Interface mutations in a minibinder designed against a bacterial Rrf2 family transcriptional regulator

The starting design was a 63-residue minibinder that laid its first two helices against a bacterial Rrf2 family transcriptional regulator. All structures and binding outcomes described here were computed, with no experimental measurement.

Target sequence: MRLSAKADYACLAMLELAATMDATQPTRIKAIADTHQIPQRFLVQILLQLKTSGLVKSVRGASGGYNLARKPENISIADVIRAVDDRALAAPEDTNFQTSSSIVNALSKTWKQVHTEQLRILEKLSLAEILRRANAENVSSYQI

Starting design: NSPEAEANEPIDQDEVDKVEELHEQAIRMGNKALVKRIIDAVLFYPGSPEDLEQEIKKMVEAA

Predicted complex (target, then binder):
Amino acid sequence: MRLSAKADYACLAMLELAATMDATQPTRIKAIADTHQIPQRFLVQILLQLKTSGLVKSVRGASGGYNLARKPENISIADVIRAVDDRALAAPEDTNFQTSSSIVNALSKTWKQVHTEQLRILEKLSLAEILRRANAENVSSYQI
Amino acid sequence: NSPEAEANEPIDQDEVDKVEELHEQAIRMGNKALVKRIIDAVLFYPGSPEDLEQEIKKMVEAA
């Protein structure tokens, strides 16, 4: 599994939108970019991909910005990663080994099993859950 | 405050709205290649937001 800086920024943008969802106005691009230090053109590209995938909606006009298209509890980290990097969670291709043997087959099945468990974890991690963990970290962060 | 960060700040919400209208049009056309070109242009186009809008309009018209 390969995660990119784009996937990290996409998760930060989605988490920011989830964190501000109770606000009276949609969240502006500049607010997301400034809060999380995301280059603005990169953030625009990310938001277009997220909108194409149905994860965000834009609101036009002077009071415009972005909102989540679904509740944070119904959006997983896996959904966000797929939206901006659809190959990042793809199953491993067959191994780079040039021969087939019982050892190669067992190792290949092991890697597929590891990938399956990683995907299961990412699909269960909702934006709401990550925010809940973030709030818990705020209480304890000064102890370290 | 790095010069690169400041040079990357000029796109405001009004300018983004214009690009998003063209992006939605490309989706309605069912043209996946055009959608990808628009998304890539947003990141890599060196000119002003107004020039970006005109470039994307040309892409849509040529499609």

Binder helix 1 presented an acidic face to the target. Its E20 formed a salt bridge with target K51 and hydrogen bonds with target S58 and Y66, while binder D17, E21 and E24 gathered around target R60. From helix 2, I39, V42 and L43 rested on the target helix spanning R41 to Q49. Binder loops also reached target R41, through I11 and the backbones of Y45 and G47. Each mutant was made from and compared with the running best, initially this design. Below, residues belong to the binder unless marked as the target's.

E20R and E21A, when placed in the running best, shifted predicted binding unfavorably. The glutamates had formed salt bridges with target K51 and R60, respectively, and the mutant could not be placed reliably on the target. Removing both acids and adding a positive charge probably suited this basic patch poorly.

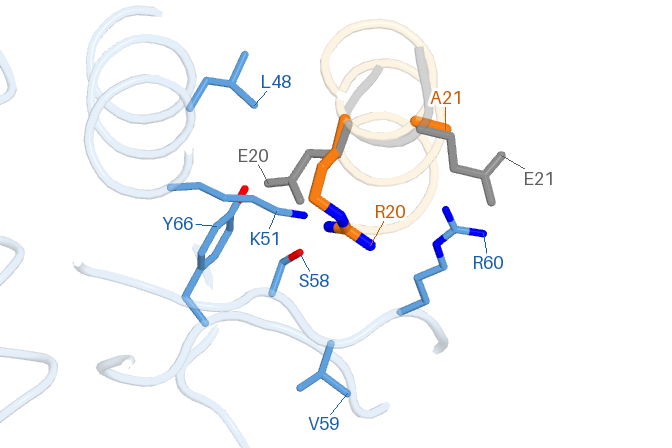
E20R and E21A with target K51, S58, R60 and Y66, showing old side chains in gray, new ones in orange and target residues in blue. Dashes in these pictures mark polar contacts in a single prediction; only those that persist from model to model count as bonds in the text.

Introducing E21S kept the predicted affinity about the same. Serine only grazed target R60, giving up the glutamate's salt bridge, and the backbone hydrogen bond from Y45 to target R41 also disappeared. The E21 bridge thus seemed dispensable, which pointed to E20R as the likelier cause of the preceding loss.

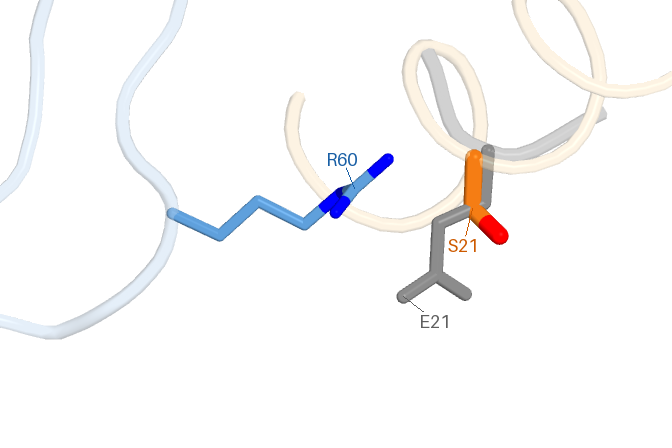
E21S beside target R60.

The mutant carrying E9Q and L43A roughly matched the running best in predicted binding. Loop position 9 stayed at the fringe, near target Q40. Alanine at 43 retained contact with target Q45 but not R41 or F42, and E21 lost its salt bridge. The bulk of leucine appeared unnecessary here.

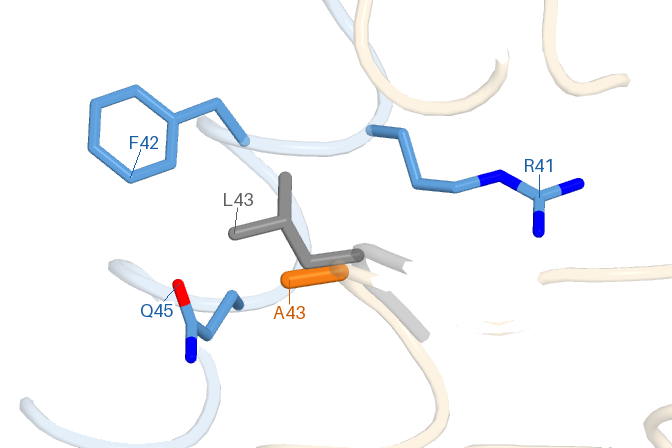
L43A with target R41, F42 and Q45.

Placing E20K and D40E in the running best weakened modelled binding. D40, in helix 2, had only brushed target Q45, whereas E20 had been closely engaged, and no dependable pose emerged for the mutant. Repulsion between the new lysine and target K51 was a plausible cause, although the mutations were not separated.

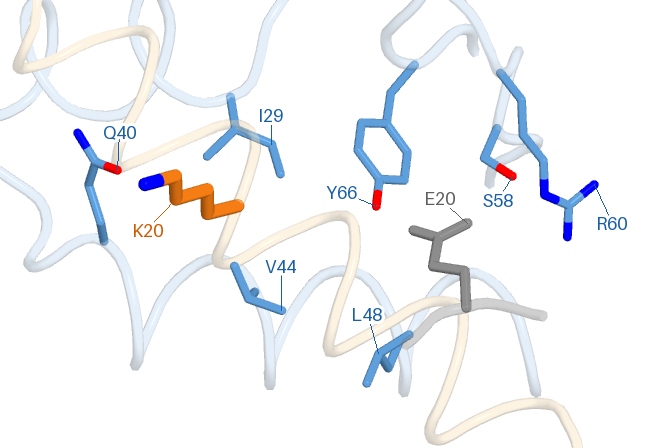
E20K, overlaid on the earlier design's pose, with target L48, S58, R60 and Y66.

Introducing D17K and E20Q lowered the predicted affinity. D17 had lain against target R60 and hydrogen-bonded to the backbone of target G61; the mutant's contacts were uncertain. Glutamine preserves the shape of glutamate but cannot form its salt bridge, and lysine brings a like charge toward target R60, so either could have contributed.

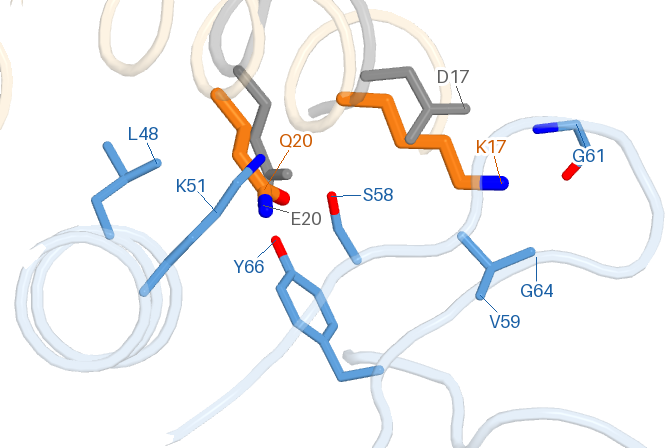
D17K and E20Q, overlaid on the earlier design's pose, with target K51, S58, G61 and Y66.

The E9K and V42A mutant was computed to perform about as well as the running best. Position 9 remained peripheral. Position 42 exchanged its contact with target V44 for a backbone hydrogen bond to target R41. Meanwhile, I11, E15 and V19 gained contacts with target V44, R41 and L48, respectively, perhaps offsetting the smaller side chain and the loss of polar contacts at E21 and Y45.

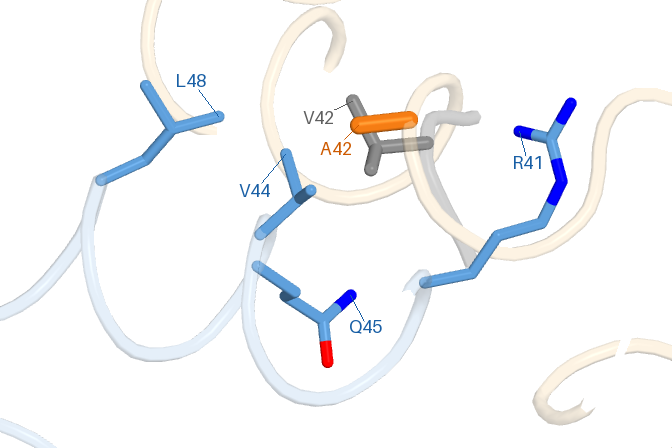
V42A with target R41, V44, Q45 and L48.

D17L and L43Q, when placed in the running best, left predicted binding about where it was. Leucine at 17 still lay against target R60 but lost the hydrogen bond to target G61. Glutamine at 43 retained contact with target F42 and Q45, though not R41. Both positions seemed to tolerate a change in polarity, at least in combination.

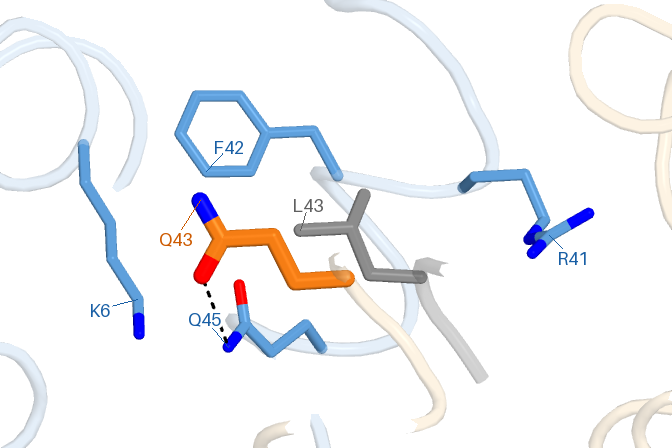
L43Q with target K6, R41, F42 and Q45.

Introducing E20W alone reduced the expected affinity. The pose became uncertain, so no new contacts could be assigned. Tryptophan cannot reproduce the carboxylate's pairing with target K51 or accept hydrogen bonds from target S58 and Y66 in the same way, and its larger nonpolar surface apparently did not compensate.

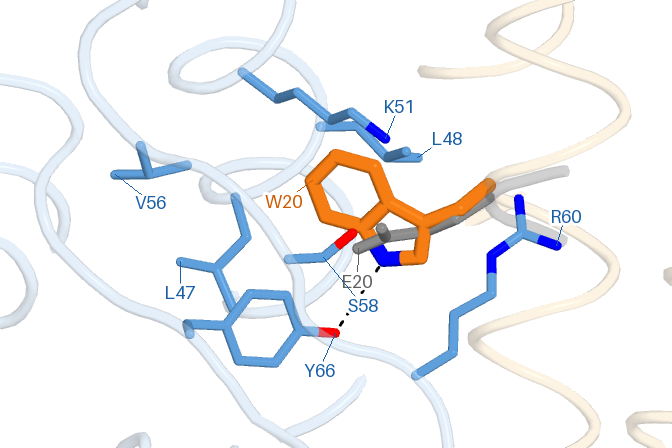
E20W with target L48, K51, S58 and Y66.

The combination of E20M and E24L underperformed the running best in predicted binding. Both glutamates had paired with target K51, and E24 also with target R60. The mutant had no well-defined placement, consistent with hydrophobic side chains leaving these charges without partners. The starting design therefore remained the running best.

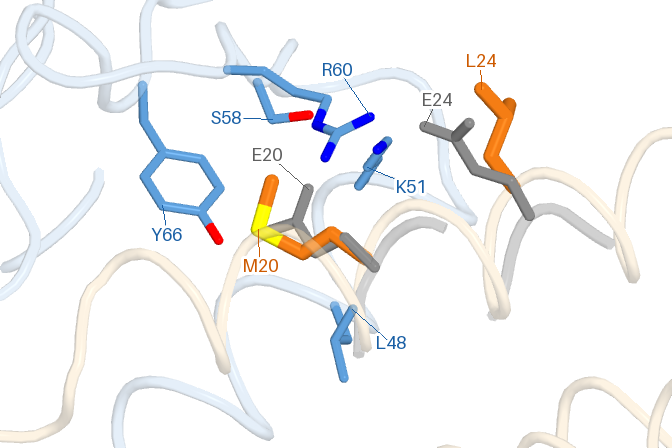
E20M and E24L with target L48, K51, S58, R60 and Y66.

E21D and L43A, when placed in the running best, shifted predicted binding favorably. The shorter aspartate kept the salt bridge to target R60, which now also paired with E20. A43 touched target F42 and Q45 but released R41, while V42 gained a backbone hydrogen bond to target R41 and contact with target Q45. Shorter side chains may have let their neighbors settle more closely. The earlier neutral result for L43A with E9Q hinted at a role for E21D without isolating it. Both mutations were carried forward.

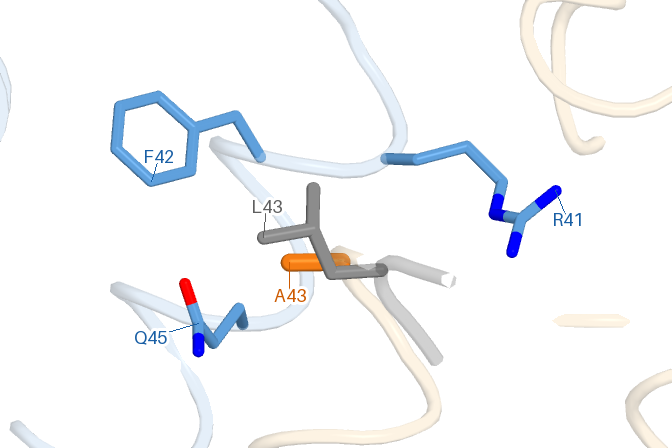
L43A beside target R41, F42 and Q45.

Introducing E20R into this binder sharply lowered its predicted affinity. E20 had been bridging target K51 and R60 while hydrogen-bonding to target S58 and Y66, and the arginine mutant gave no reliable pose. This single change showed the cost of arginine here, probably from setting a positive charge between basic residues.

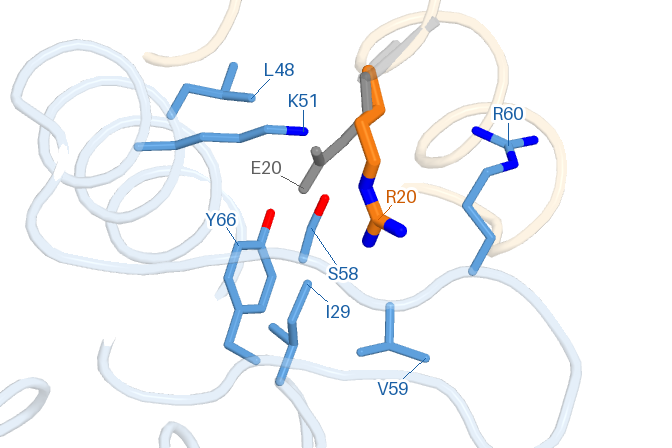
E20R with target L48, K51, S58, R60 and Y66.

The E15W mutant far outperformed the running best in modelled binding. Glutamate at this helix 1 position had made no persistent contact, whereas tryptophan lay against target V44. The large indole ring probably extended the interface by covering nonpolar surface on the target helix. E15W was carried forward.

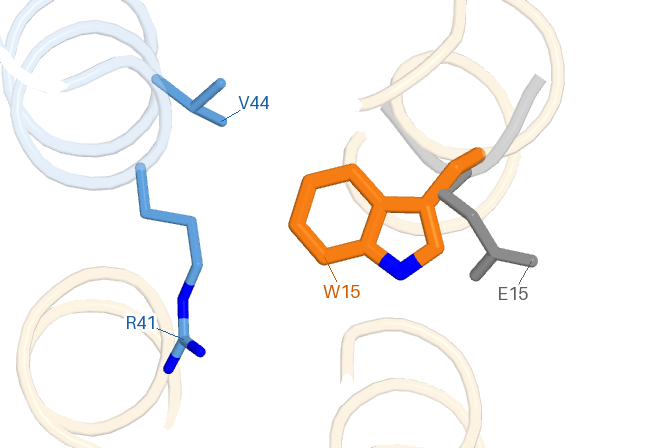
E15W with target R41 and V44.

Placing I11N and D21W in the running best made predicted binding much weaker. I11 had rested on target Q40 and formed a backbone hydrogen bond to it, but asparagine held no lasting contact. Tryptophan at 21 merely skimmed target R60, and the bridges to that arginine from both positions 21 and 24 were lost, as was the I39 backbone hydrogen bond to target Q45. New contacts at W15 and H23 apparently did not make up the difference, and neither mutation could be singled out.

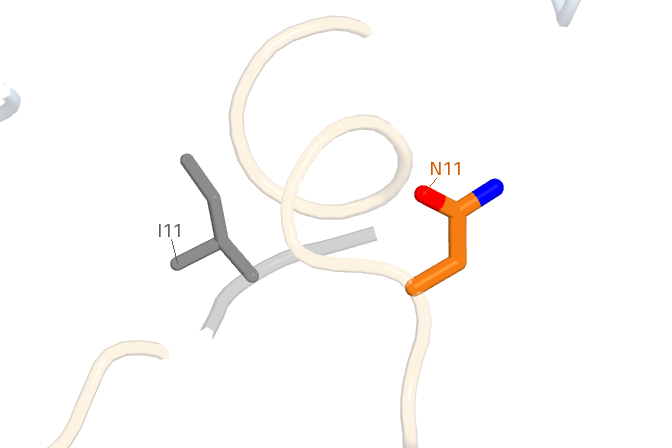
I11N, with the old binder overlaid on the new pose and no target residue near enough to draw.

Introducing E24W and V42S greatly reduced the predicted affinity. Position 24 lost its salt bridges to target K51 and R60 and found no stable replacement. Serine at 42 still touched target Q45 but lost the contact with target V44 and the backbone hydrogen bond to target R41. Despite new contacts at I11, Q13 and I27, the loss of charge pairing, nonpolar contact or both probably dominated.

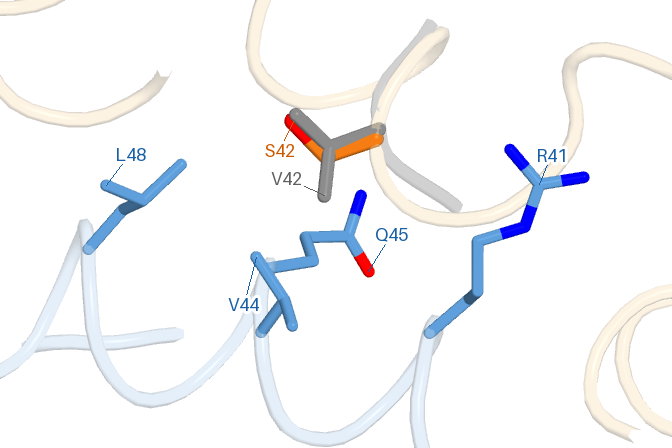
V42S with target R41, V44, Q45 and L48.

The I11M mutant fell far below the running best in computed binding. Methionine preserved the loop's contact and backbone hydrogen bond with target Q40 and even reached target R41, so the contacts did not explain the result. One possibility was that branched isoleucine steadied the loop better than flexible methionine.

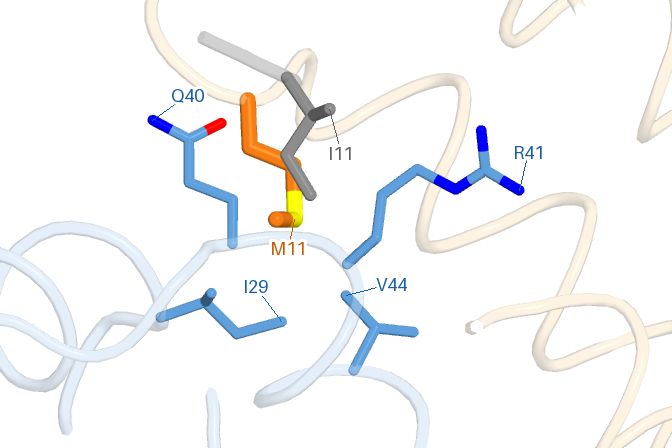
I11M with target I29, Q40, R41 and V44.

I39L and L52A, when placed in the running best, improved predicted binding. Leucine at 39 met target Q45, L48 and Q49 as isoleucine had, retaining the backbone hydrogen bond to target Q45. Position 52, in helix 3, only grazed target R41 before and after. Nearby, V42 gained contact with target L48 and F44 with target F42, suggesting a closer fit of helix 2 that could have come from either mutation. Both were carried forward.

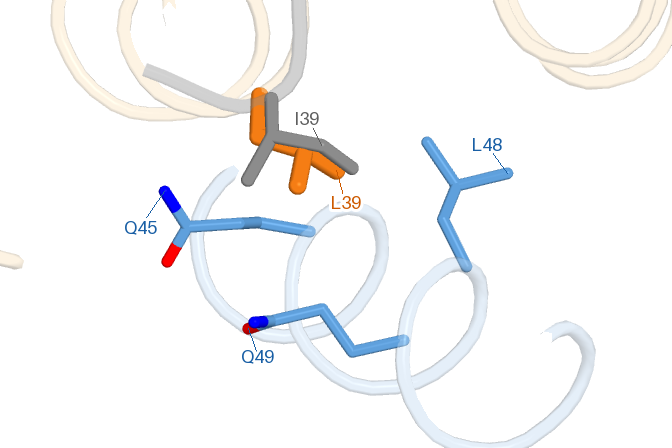
I39L with target Q45, L48 and Q49.

Introducing A41V left the expected affinity essentially unchanged. Both residues hydrogen-bonded to target R41 through the backbone of helix 2, an interaction that presumably gained nothing from a larger side chain. The mutation was not retained.

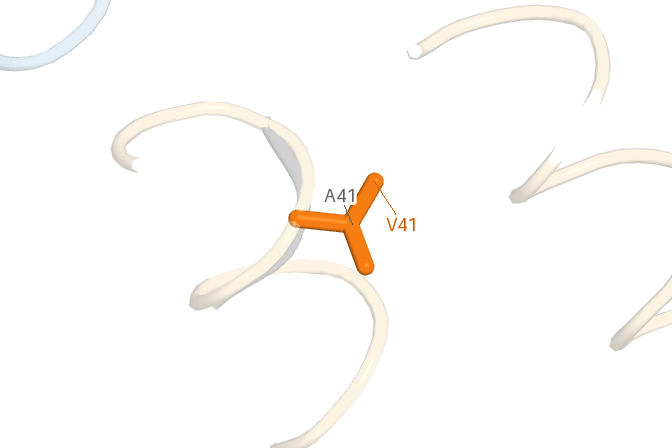
A41V, with no target residue near enough to draw.

The D17Q and E20Y mutant greatly underperformed the running best in predicted binding. Glutamine at 17 stayed against target R60 but lost the salt bridge to it and the hydrogen bond to target G61. Tyrosine at 20 lay against target V44, L48 and Y66 and hydrogen-bonded to the last, while the links to target K51 and S58 disappeared. Aromatic contact seemed a poor exchange for the paired loss of acids.

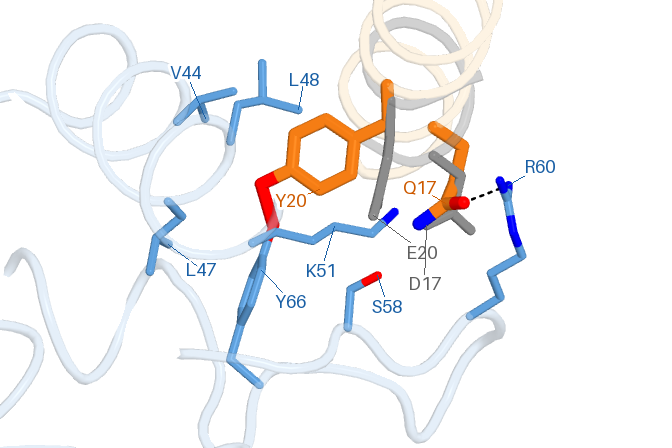
D17Q and E20Y with target V44, L48, K51, S58, R60 and Y66.

E6I and D40M, when placed in the running best, left modelled binding about where it was. Loop position 6 made no consistent contact in either form, and position 40 remained in glancing contact with target Q45. The added hydrophobic groups probably had little target surface to cover, and neither was kept.

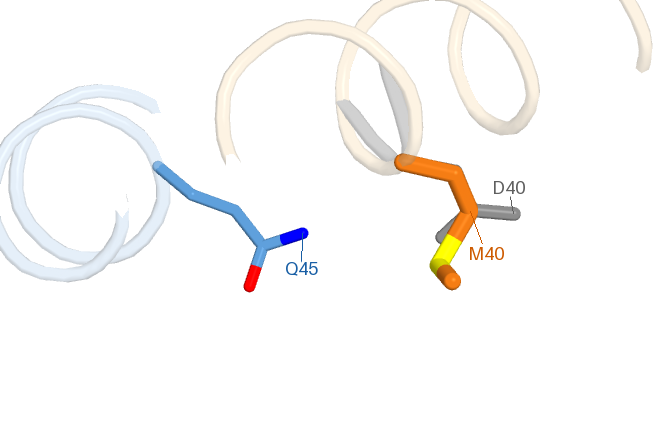
D40M beside target Q45.

The best design overall carried E15W, E21D, I39L, L43A and L52A. It had a confidently modelled interface and was predicted to bind far better than the starting design.

Final design: NSPEAEANEPIDQDWVDKVEDLHEQAIRMGNKALVKRILDAVAFYPGSPEDAEQEIKKMVEAA

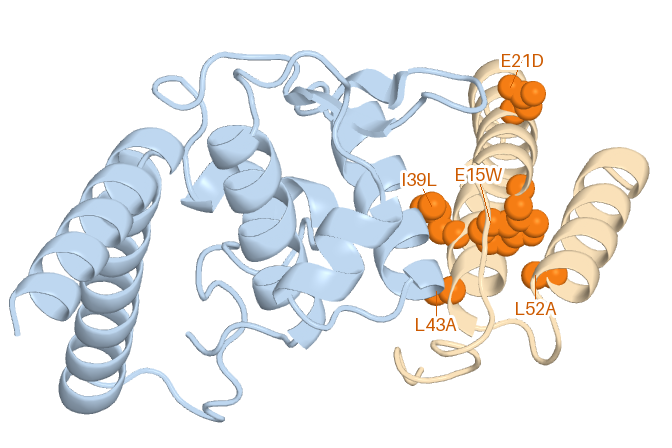
The final complex, with the target in pale blue, the binder in pale orange and side chains that differ from the start as orange spheres.

Taken together, the predictions favored an acidic face on helix 1 opposite target K51 and R60. Its clearest requirement was glutamate at 20, paired with target K51 and hydrogen-bonded to target S58: every mutant with a basic, neutral polar or hydrophobic replacement ranked lower. D17, D21 and E24 completed this face. Positions 17 and 21 tolerated some uncharged replacements, and E24 was changed only alongside other mutations, leaving its own contribution uncertain.

Against the target helix spanning Q40 to Q49, the predictions favored nonpolar side chains of particular shapes, most clearly tryptophan at 15 over target V44 and isoleucine at 11 beside target Q40. With less direct support, they favored leucine at 39, valine at 42 and a small residue at 43, in a segment whose backbone hydrogen-bonded to target R41 and Q45. The changes tried at 6, 9, 40 and 41 offered no evident benefit. The predictions argued against replacing E20 or I11, adding positive charge opposite the basic patch, or trading several of its acidic partners for hydrophobic bulk.